Substitutions in a nanobody against a dinitrogenase iron-molybdenum cofactor biosynthesis domain

The target is a dinitrogenase iron-molybdenum cofactor biosynthesis domain-containing protein from the TACK group, possibly a single domain of it: MGVTVRVAIPTKVPGGLRGEVDEVFSRAPVFTIVDMNDDEPGKVTIIENAAASFSHGAGPVSVKILSDNHVELLLAPEIGVGTSTLLEELGIRYVKVEEGAKVSKLLRELK

The starting nanobody, numbered sequentially along the chain, is: QVQLQESGGGLVQAGGSLRLSCKASGITVSTSSMTWYRQAPGKERELVALIFATGLTITVDSVKGRFTISRDNVQNTVYLEMNNLKPEDTAVYYCNAKRYGSTELYWGQGTQVTVSS

In silico complex, binder last:
């Protein structure tokens, strides 16, 4: 099959295409991971964010989770400089989106 | 050796237009994720627009409707068409490339865009 773009969105439970963007990237209960085939959502995977309950270090662990899952694009609310630096170092693109936005709506705005 | 050469920046009055170019060598734009970033003085570098190898594009809200990313696969060049420019668009604009499936990023030297009021 063709090349896809793997997009991650920190989401409130239960996640998925009907889910909503969580308030904080590193504290989200799950990541909704969507393989975009052209402009259409393909495979959707929901993974638990093990870092969500950490007292500190949640940012780096969350970024590592995305990297280990071969994420190319993160759609999330405002993140800190340290987190954005790590994403850049790992080749993960980041685009800011608003908390509470519906995942399916965000994905339709990709062209 | 990967090289990215930006051009097309300059001084323009508000409401004006510019087209930035990023000519790539050592990396193929049609199989890469190509991104325009900008950095204004005293601010952090921010993503402006990107085009994936699939042709899927993203433009951030602050420039949506005004900026368009595109590419010419024959010339191995990525463009940023900037219309209705505003003083807040003043920044150094950087081209960035990542091969599909890779984590390594390549950066251009940047081109200055200055929008006067």
């Amino acid at each position: 099959m063709g090349v896809t773009v793997r997009v991650a969105i920190p989401t409130k439970v239960p996640g998925g295409l009907r889910g909503e963007v969580d308030e904080v990237f590193s504290r989200a209960p799950v990541f909704t991971i969507v393989d975009m085939n052209d402009d259409e959502p393909g495979k959707v995977t929901i993974i638990e964010n093990a870092a969500a309950s950490f007292s500190h270090g949640a940012g780096p662990v969350s970024v590592k989770i995305l990297s280990d899952n071969h994420v190319e694009l993160l759609l999330a609310p405002e993140i800190g400089v340290g987190t954005s630096t790590l994403l850049e170092e790992l080749g993960i693109r980041y685009v800011k989106v608003e908390e509470g936005a519906k995942v399916s709506k965000l994905l339709r705005e990709l062209k | 050796q990967v090289q990215l050469q930006e051009s097309g920046g300059g001084l323009v009055q508000a409401g004006g237009s510019l087209r930035l170019s990023c000519k790539a060598s050592g990396i193929t734009v049609s199989t890469s994720s190509m991104t325009w970033y900008r950095q204004a003085p005293g601010k952090e570098r921010e993503l402006v627009a990107l085009i994936f190898a699939t042709g899927l594009t993203i433009t951030v809200d602050s420039v949506k409707g005004r900026f368009t990313i595109s590419r010419d696969n024959v010339q191995n060049t990525v463009y940023l068409e900037m219309n209705n420019l505003k003083p807040e668009d003043t920044a150094v604009y950087y081209c960035n490339a990542k091969r599909y499936g890779s984590t390594e990023l390549y950066w251009g030297q940047g081109t200055q865009v200055t929008v006067s009021s």

All structures and effects here are computed, not measured, and come from comparing predicted interfaces.

Q: What does T35R do in the binder's CDR1?

A: It is expected to reduce affinity sharply. T35 hydrogen bonds to the target's R93, whereas the variant has no reliably modelled binding mode. A long, positive side chain probably crowds and repels the target's arginine.

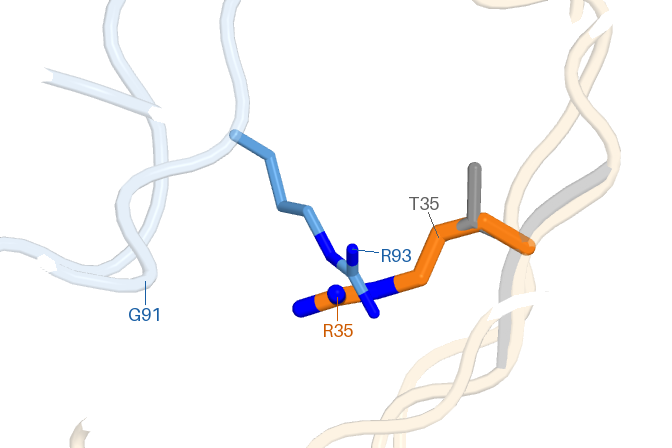
T35R, laid onto the earlier pose near target G91 and R93, with the old side chain gray, the new one orange and target residues blue. Only one of the repeated predictions is pictured each time, with dashes for its possible hydrogen bonds; the text follows the consensus of the predictions, so the two can differ.

Q: How does S33N, also in CDR1, fare?

A: Computed binding goes down. S33 hydrogen bonds to target R93 through both backbone and side chain, and with asparagine the complex cannot be placed with confidence. Asparagine is polar too, but its extra size may spoil the geometry.

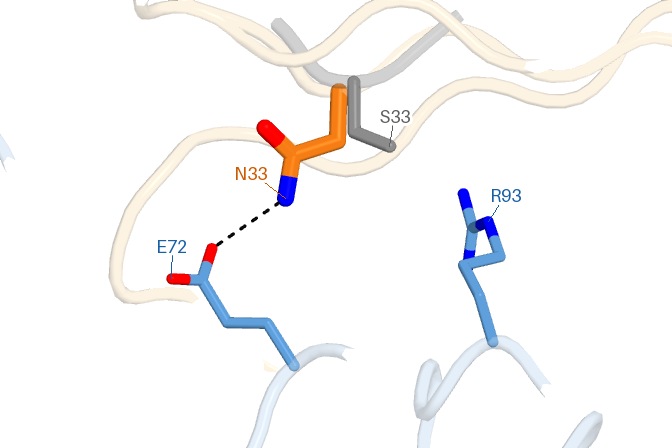
S33N beside target E72 and R93.

Q: What about Y100H in CDR3?

A: This substitution is predicted to be beneficial, and it joins the running best. Tyrosine lies against target V3 and E72, while histidine keeps only V3. A smaller polar ring may suit the acidic neighbor, though these contacts alone do not explain the gain.

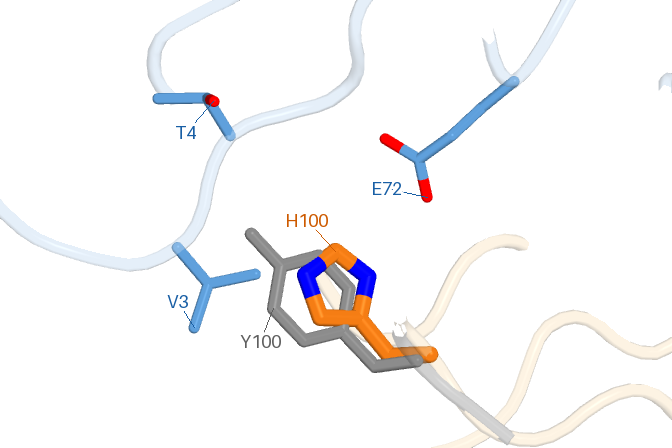
Y100H with target V3, T4 and E72.

Q: Further along CDR3, what is the effect of L105Q?

A: The variant is a poorer predicted binder. Leucine rests on target E88 and G91, whereas glutamine hydrogen bonds to the E88 backbone and to R93. Meanwhile the binder's S33 loses its bonds to R93, so the new polar contacts may come at the expense of more useful ones.

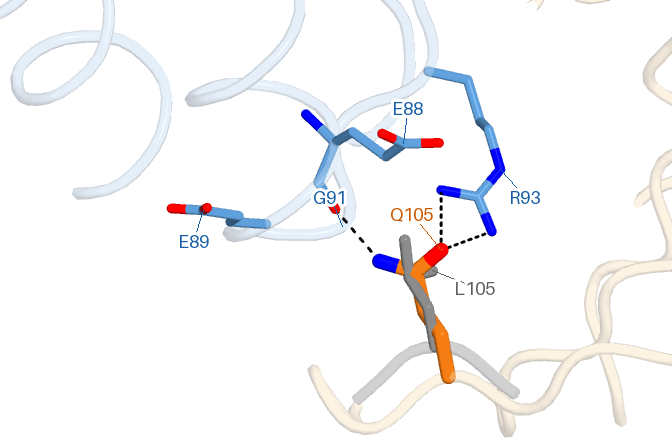
L105Q among target E88, E89, G91 and R93.

Q: What happens when S33R is paired with L50V in CDR2?

A: The pair is predicted to destabilize the complex greatly. Both original residues engage target R93, S33 by hydrogen bonding and L50 by packing, and no dependable pose remains. Charge repulsion and lost packing are both plausible, but their shares cannot be separated.

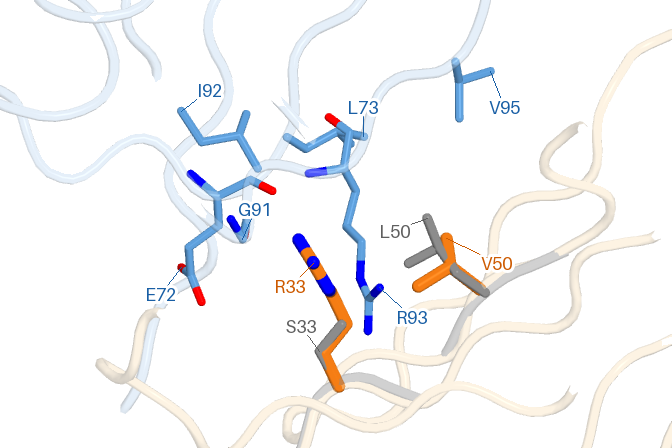
S33R and L50V, laid onto the earlier pose near target E72, L73, R93 and V95.

Q: How does L56F change things in CDR2?

A: It is predicted to be neutral, so leucine stays. Leucine touches target V5, D39, L110 and K111, while phenylalanine shifts to M36, D38 and D39. The binder's T57 also loses its backbone bond to target K111. The new packing seems roughly to offset the losses.

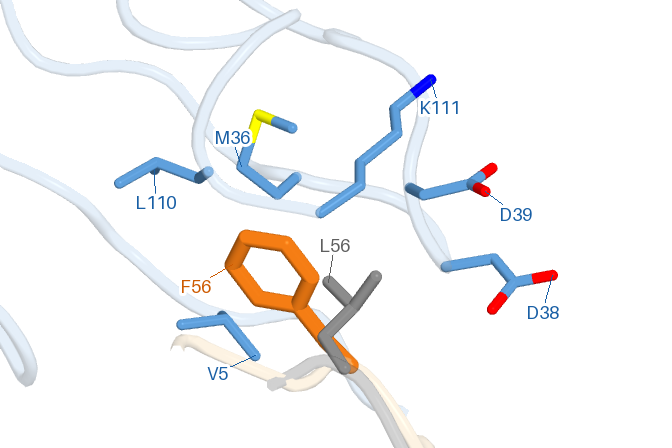
L56F with target V5, M36, D38, D39, L110 and K111.

Q: Does T31R in CDR1 make a difference?

A: Computed binding is about unchanged, and the substitution is not kept. Neither side chain makes lasting contact with the target, which probably explains why arginine is tolerated here.

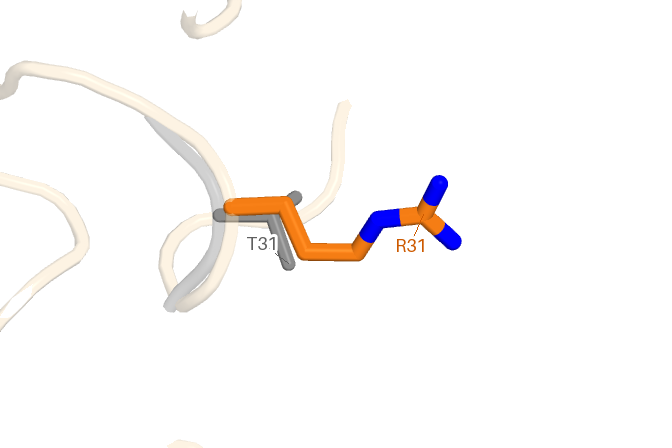
T31R, with no target residue close enough to draw.

Q: What comes of I58V in CDR2?

A: Computed binding goes down a long way. Isoleucine packs against target V95 and L110, but valine, one carbon shorter, finds no consistent partner. Lost hydrophobic contact may contribute, though it hardly explains so large a drop.

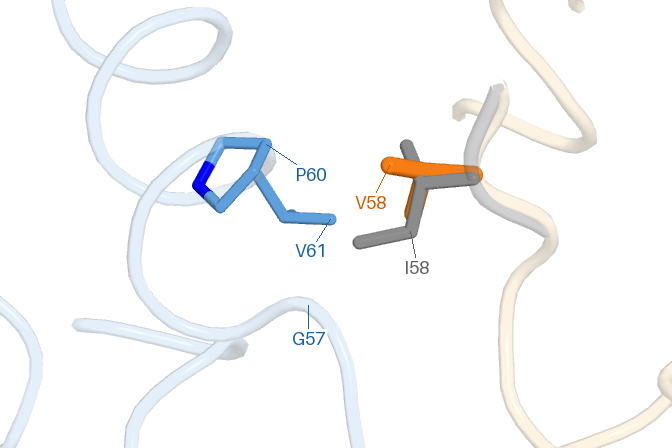
I58V, with the old binder laid onto the new pose, near target G57, P60 and V61.

Q: And I58D at the same position?

A: It is predicted to be strongly deleterious. The packing on target V95 and L110 gives way to an uncertain pose. Burying a carboxylate against these nonpolar side chains is likely to be costly.

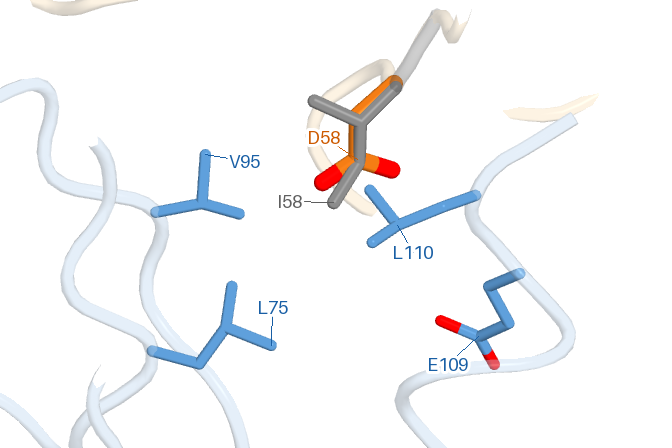
I58D, laid onto the earlier pose near target L75, V95, E109 and L110.

Q: Back in CDR1, what does T35Q do?

A: The variant is a far poorer predicted binder, with no convincing placement on the target. Glutamine could in principle replace threonine's hydrogen bond to target R93, but it may be too long. This suggests that charge is not the only constraint at 35.

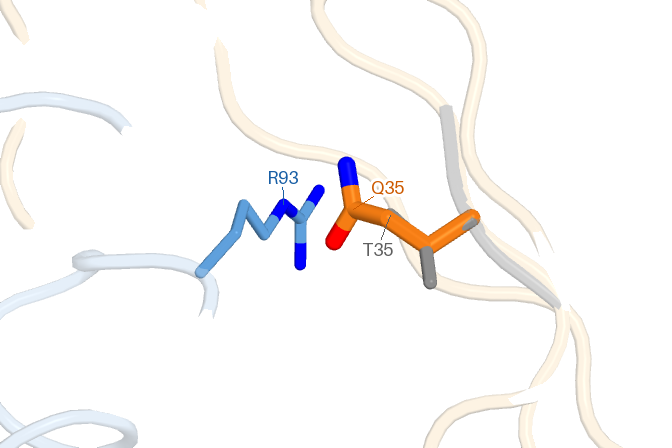
T35Q, laid onto the earlier pose beside target R93.

Q: How does I58Y fare together with T103N in CDR3?

A: The combination is expected to reduce affinity greatly. I58 normally meets target V95 and L110, and T103 meets target L90, but the variant's pose is unresolved. Tyrosine may be too bulky, or asparagine too polar for a leucine partner. Neither is tested alone.

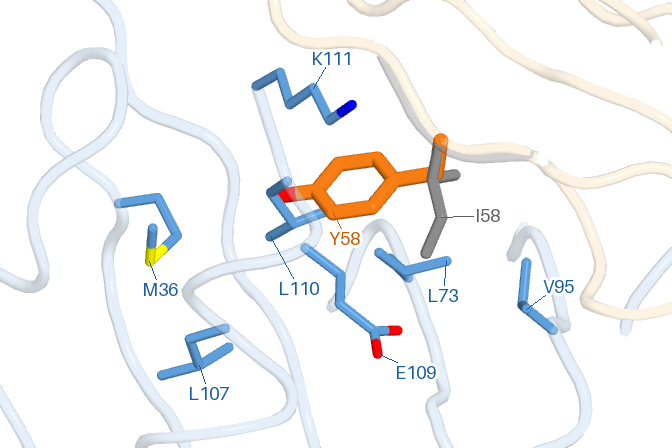
I58Y, laid onto the earlier pose near target L73, V95, L110 and K111.

Q: What follows from swapping isomers with L56I?

A: Computed binding goes down. Isoleucine keeps target V5 and L110 but gives up leucine's contacts with D39 and K111. Branching nearer the backbone seems to narrow its reach, and unlike phenylalanine it finds no replacement partners.

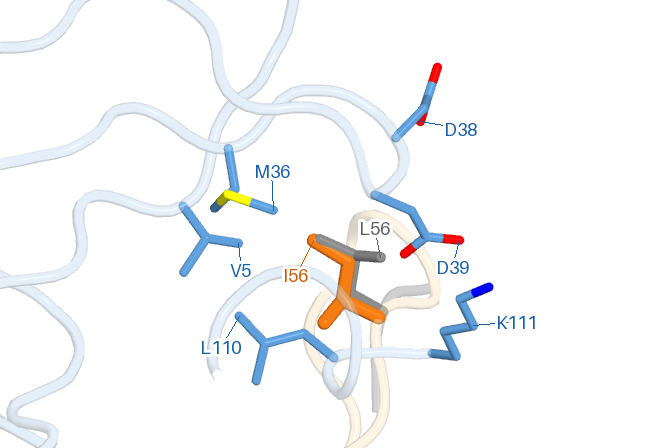
L56I with target V5, M36, D38, D39, L110 and K111.

Q: What do F52L and T54L do together in CDR2?

A: They are predicted to destabilize the complex. Phenylalanine covers target V5 and L73, while L52 reaches only V5. L54 adds target T4 to threonine's contacts with V3 and V5, and the binder's K98 gains a salt bridge to target E72. Losing the ring may outweigh these gains, but the paired substitutions leave that open.

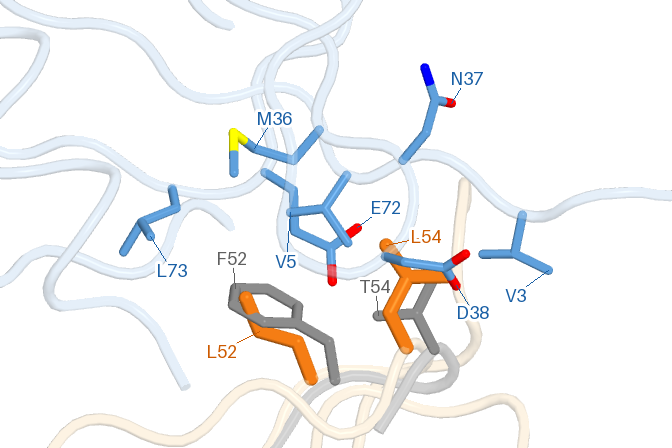
F52L and T54L near target V3, V5, E72 and L73.

Q: What is the effect of T57R, also in CDR2?

A: It is expected to enhance affinity and is carried forward alongside H100. The backbone hydrogen bond from T57 to target K111 disappears, and arginine only grazes L110 and K111, so direct contacts do not explain the gain.

The benefit may be indirect. The binder's I58 picks up target L73, its Y37 bonds to target R93, and its D61 no longer sits near the similarly charged target E109. Each of these also occurs in variants that do not improve, so the inference is weak.

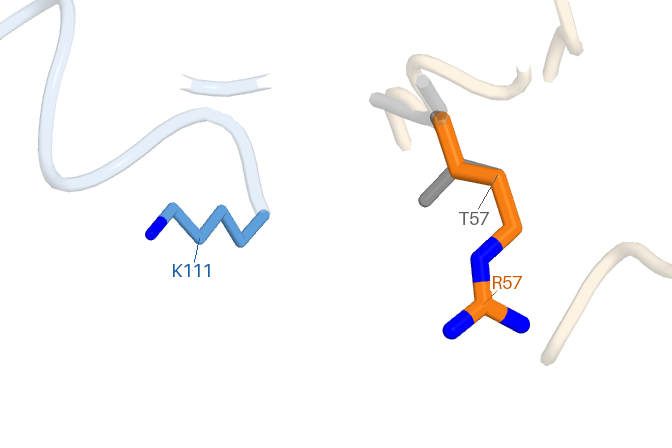
T57R beside target K111.

Q: What happens with I58P in CDR2 plus S102E in CDR3?

A: The variant is a better predicted binder and becomes the running best. Proline keeps target L110 but lets go of L73 and V95, while the binder's L56 gains contact with L110 and its H100 with target V3. Neither serine nor glutamate at 102 touches the target consistently.

Given the valine result, this is a surprise. Proline might favorably fix the backbone next to the new R57, or glutamate might act at a distance, but neither substitution can be credited alone.

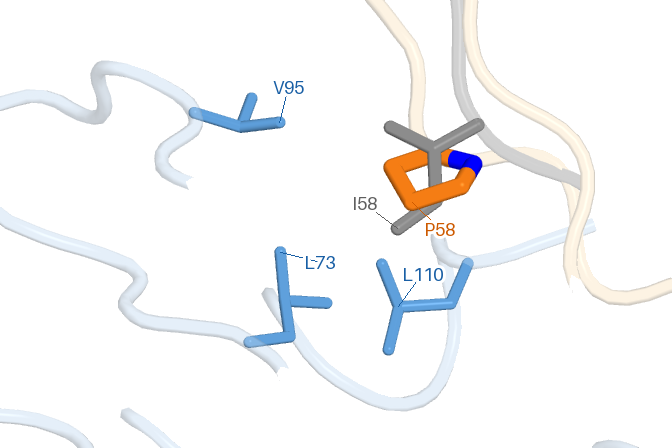
I58P with target L73, V95 and L110.

Q: What does T35D do opposite the target's arginine?

A: It is predicted to be highly deleterious. Aspartate replaces threonine's hydrogen bond with packing and a salt bridge to target R93. However, the binder's S33 loses its backbone bond to R93, and its T103 and L105 come away from target L90 and E88. The charge pair apparently forms at the cost of the surrounding fit.

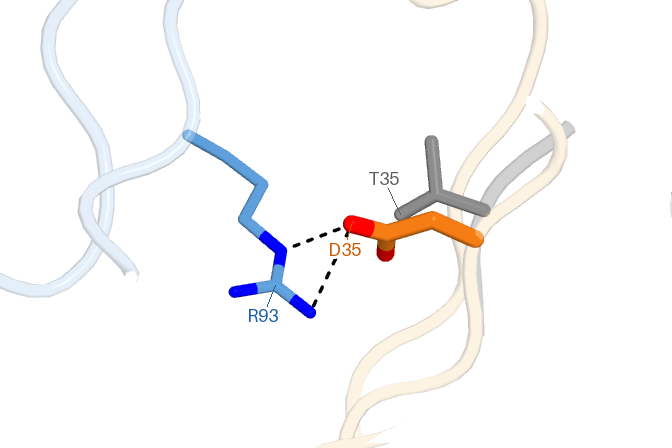
T35D beside target R93.

Q: How does S33M in CDR1 fare?

A: Computed binding falls steeply. Methionine leans on target R93 without serine's hydrogen bonds. The binder's Y37 and L47 gain contact with R93, but its F52 loses it, and its T103 and L105 again leave target L90 and E88. As with asparagine, a larger side chain seems to disrupt a close arrangement.

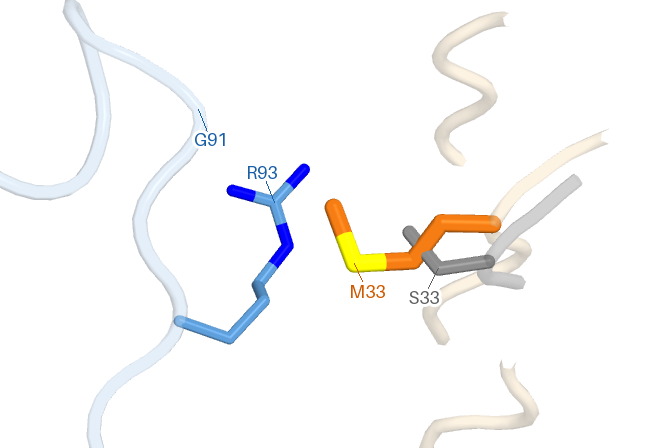
S33M with target G91 and R93.

The overall best design carries T57R, I58P, S102E and Y100H. It is a far better predicted binder than the start and has a confidently modelled interface, in which H100 now also hydrogen bonds to target E72.

Its sequence is: QVQLQESGGGLVQAGGSLRLSCKASGITVSTSSMTWYRQAPGKERELVALIFATGLRPTVDSVKGRFTISRDNVQNTVYLEMNNLKPEDTAVYYCNAKRHGETELYWGQGTQVTVSS

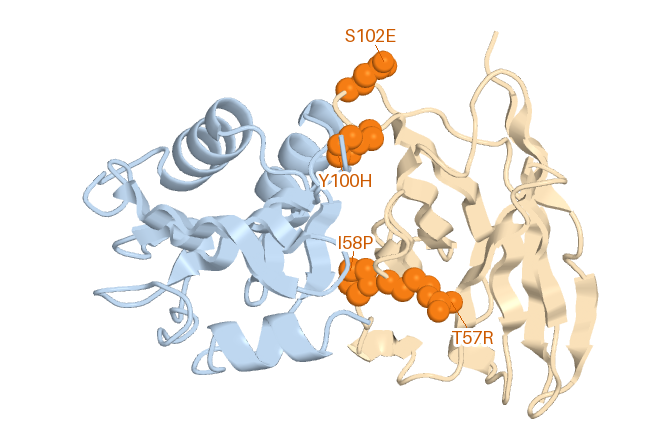
The final complex, with the target pale blue, the binder pale orange and the side chains that differ from the start as orange spheres.

The predictions favor a binder built around the target's R93. The binder's S33, T35 and N96 hydrogen bond to it, while L50 and F52 pack against it. Positions 33 and 35 appear to need small, neutral hydroxyl side chains. Every replacement tried there lowers computed binding, even one that makes a salt bridge.

On the target's hydrophobic patch of V3, V5, L73 and L110, the predictions favor keeping aromatic F52 with T54, and leucine or phenylalanine over isoleucine at 56. Arginine is preferred to threonine at 57. Position 58 accepts isoleucine, or proline in the company of R57 and E102, while valine, aspartate and the tyrosine-containing pair are best avoided.

In CDR3, the predictions favor histidine at 100 beside target V3 and E72, and leucine over glutamine at 105. The best design also retains T103 against target L90 and a salt bridge from framework R45 to target E88. Above all, the predictions argue against adding bulk or charge beside R93, or gaining a single polar contact at the cost of its neighbors.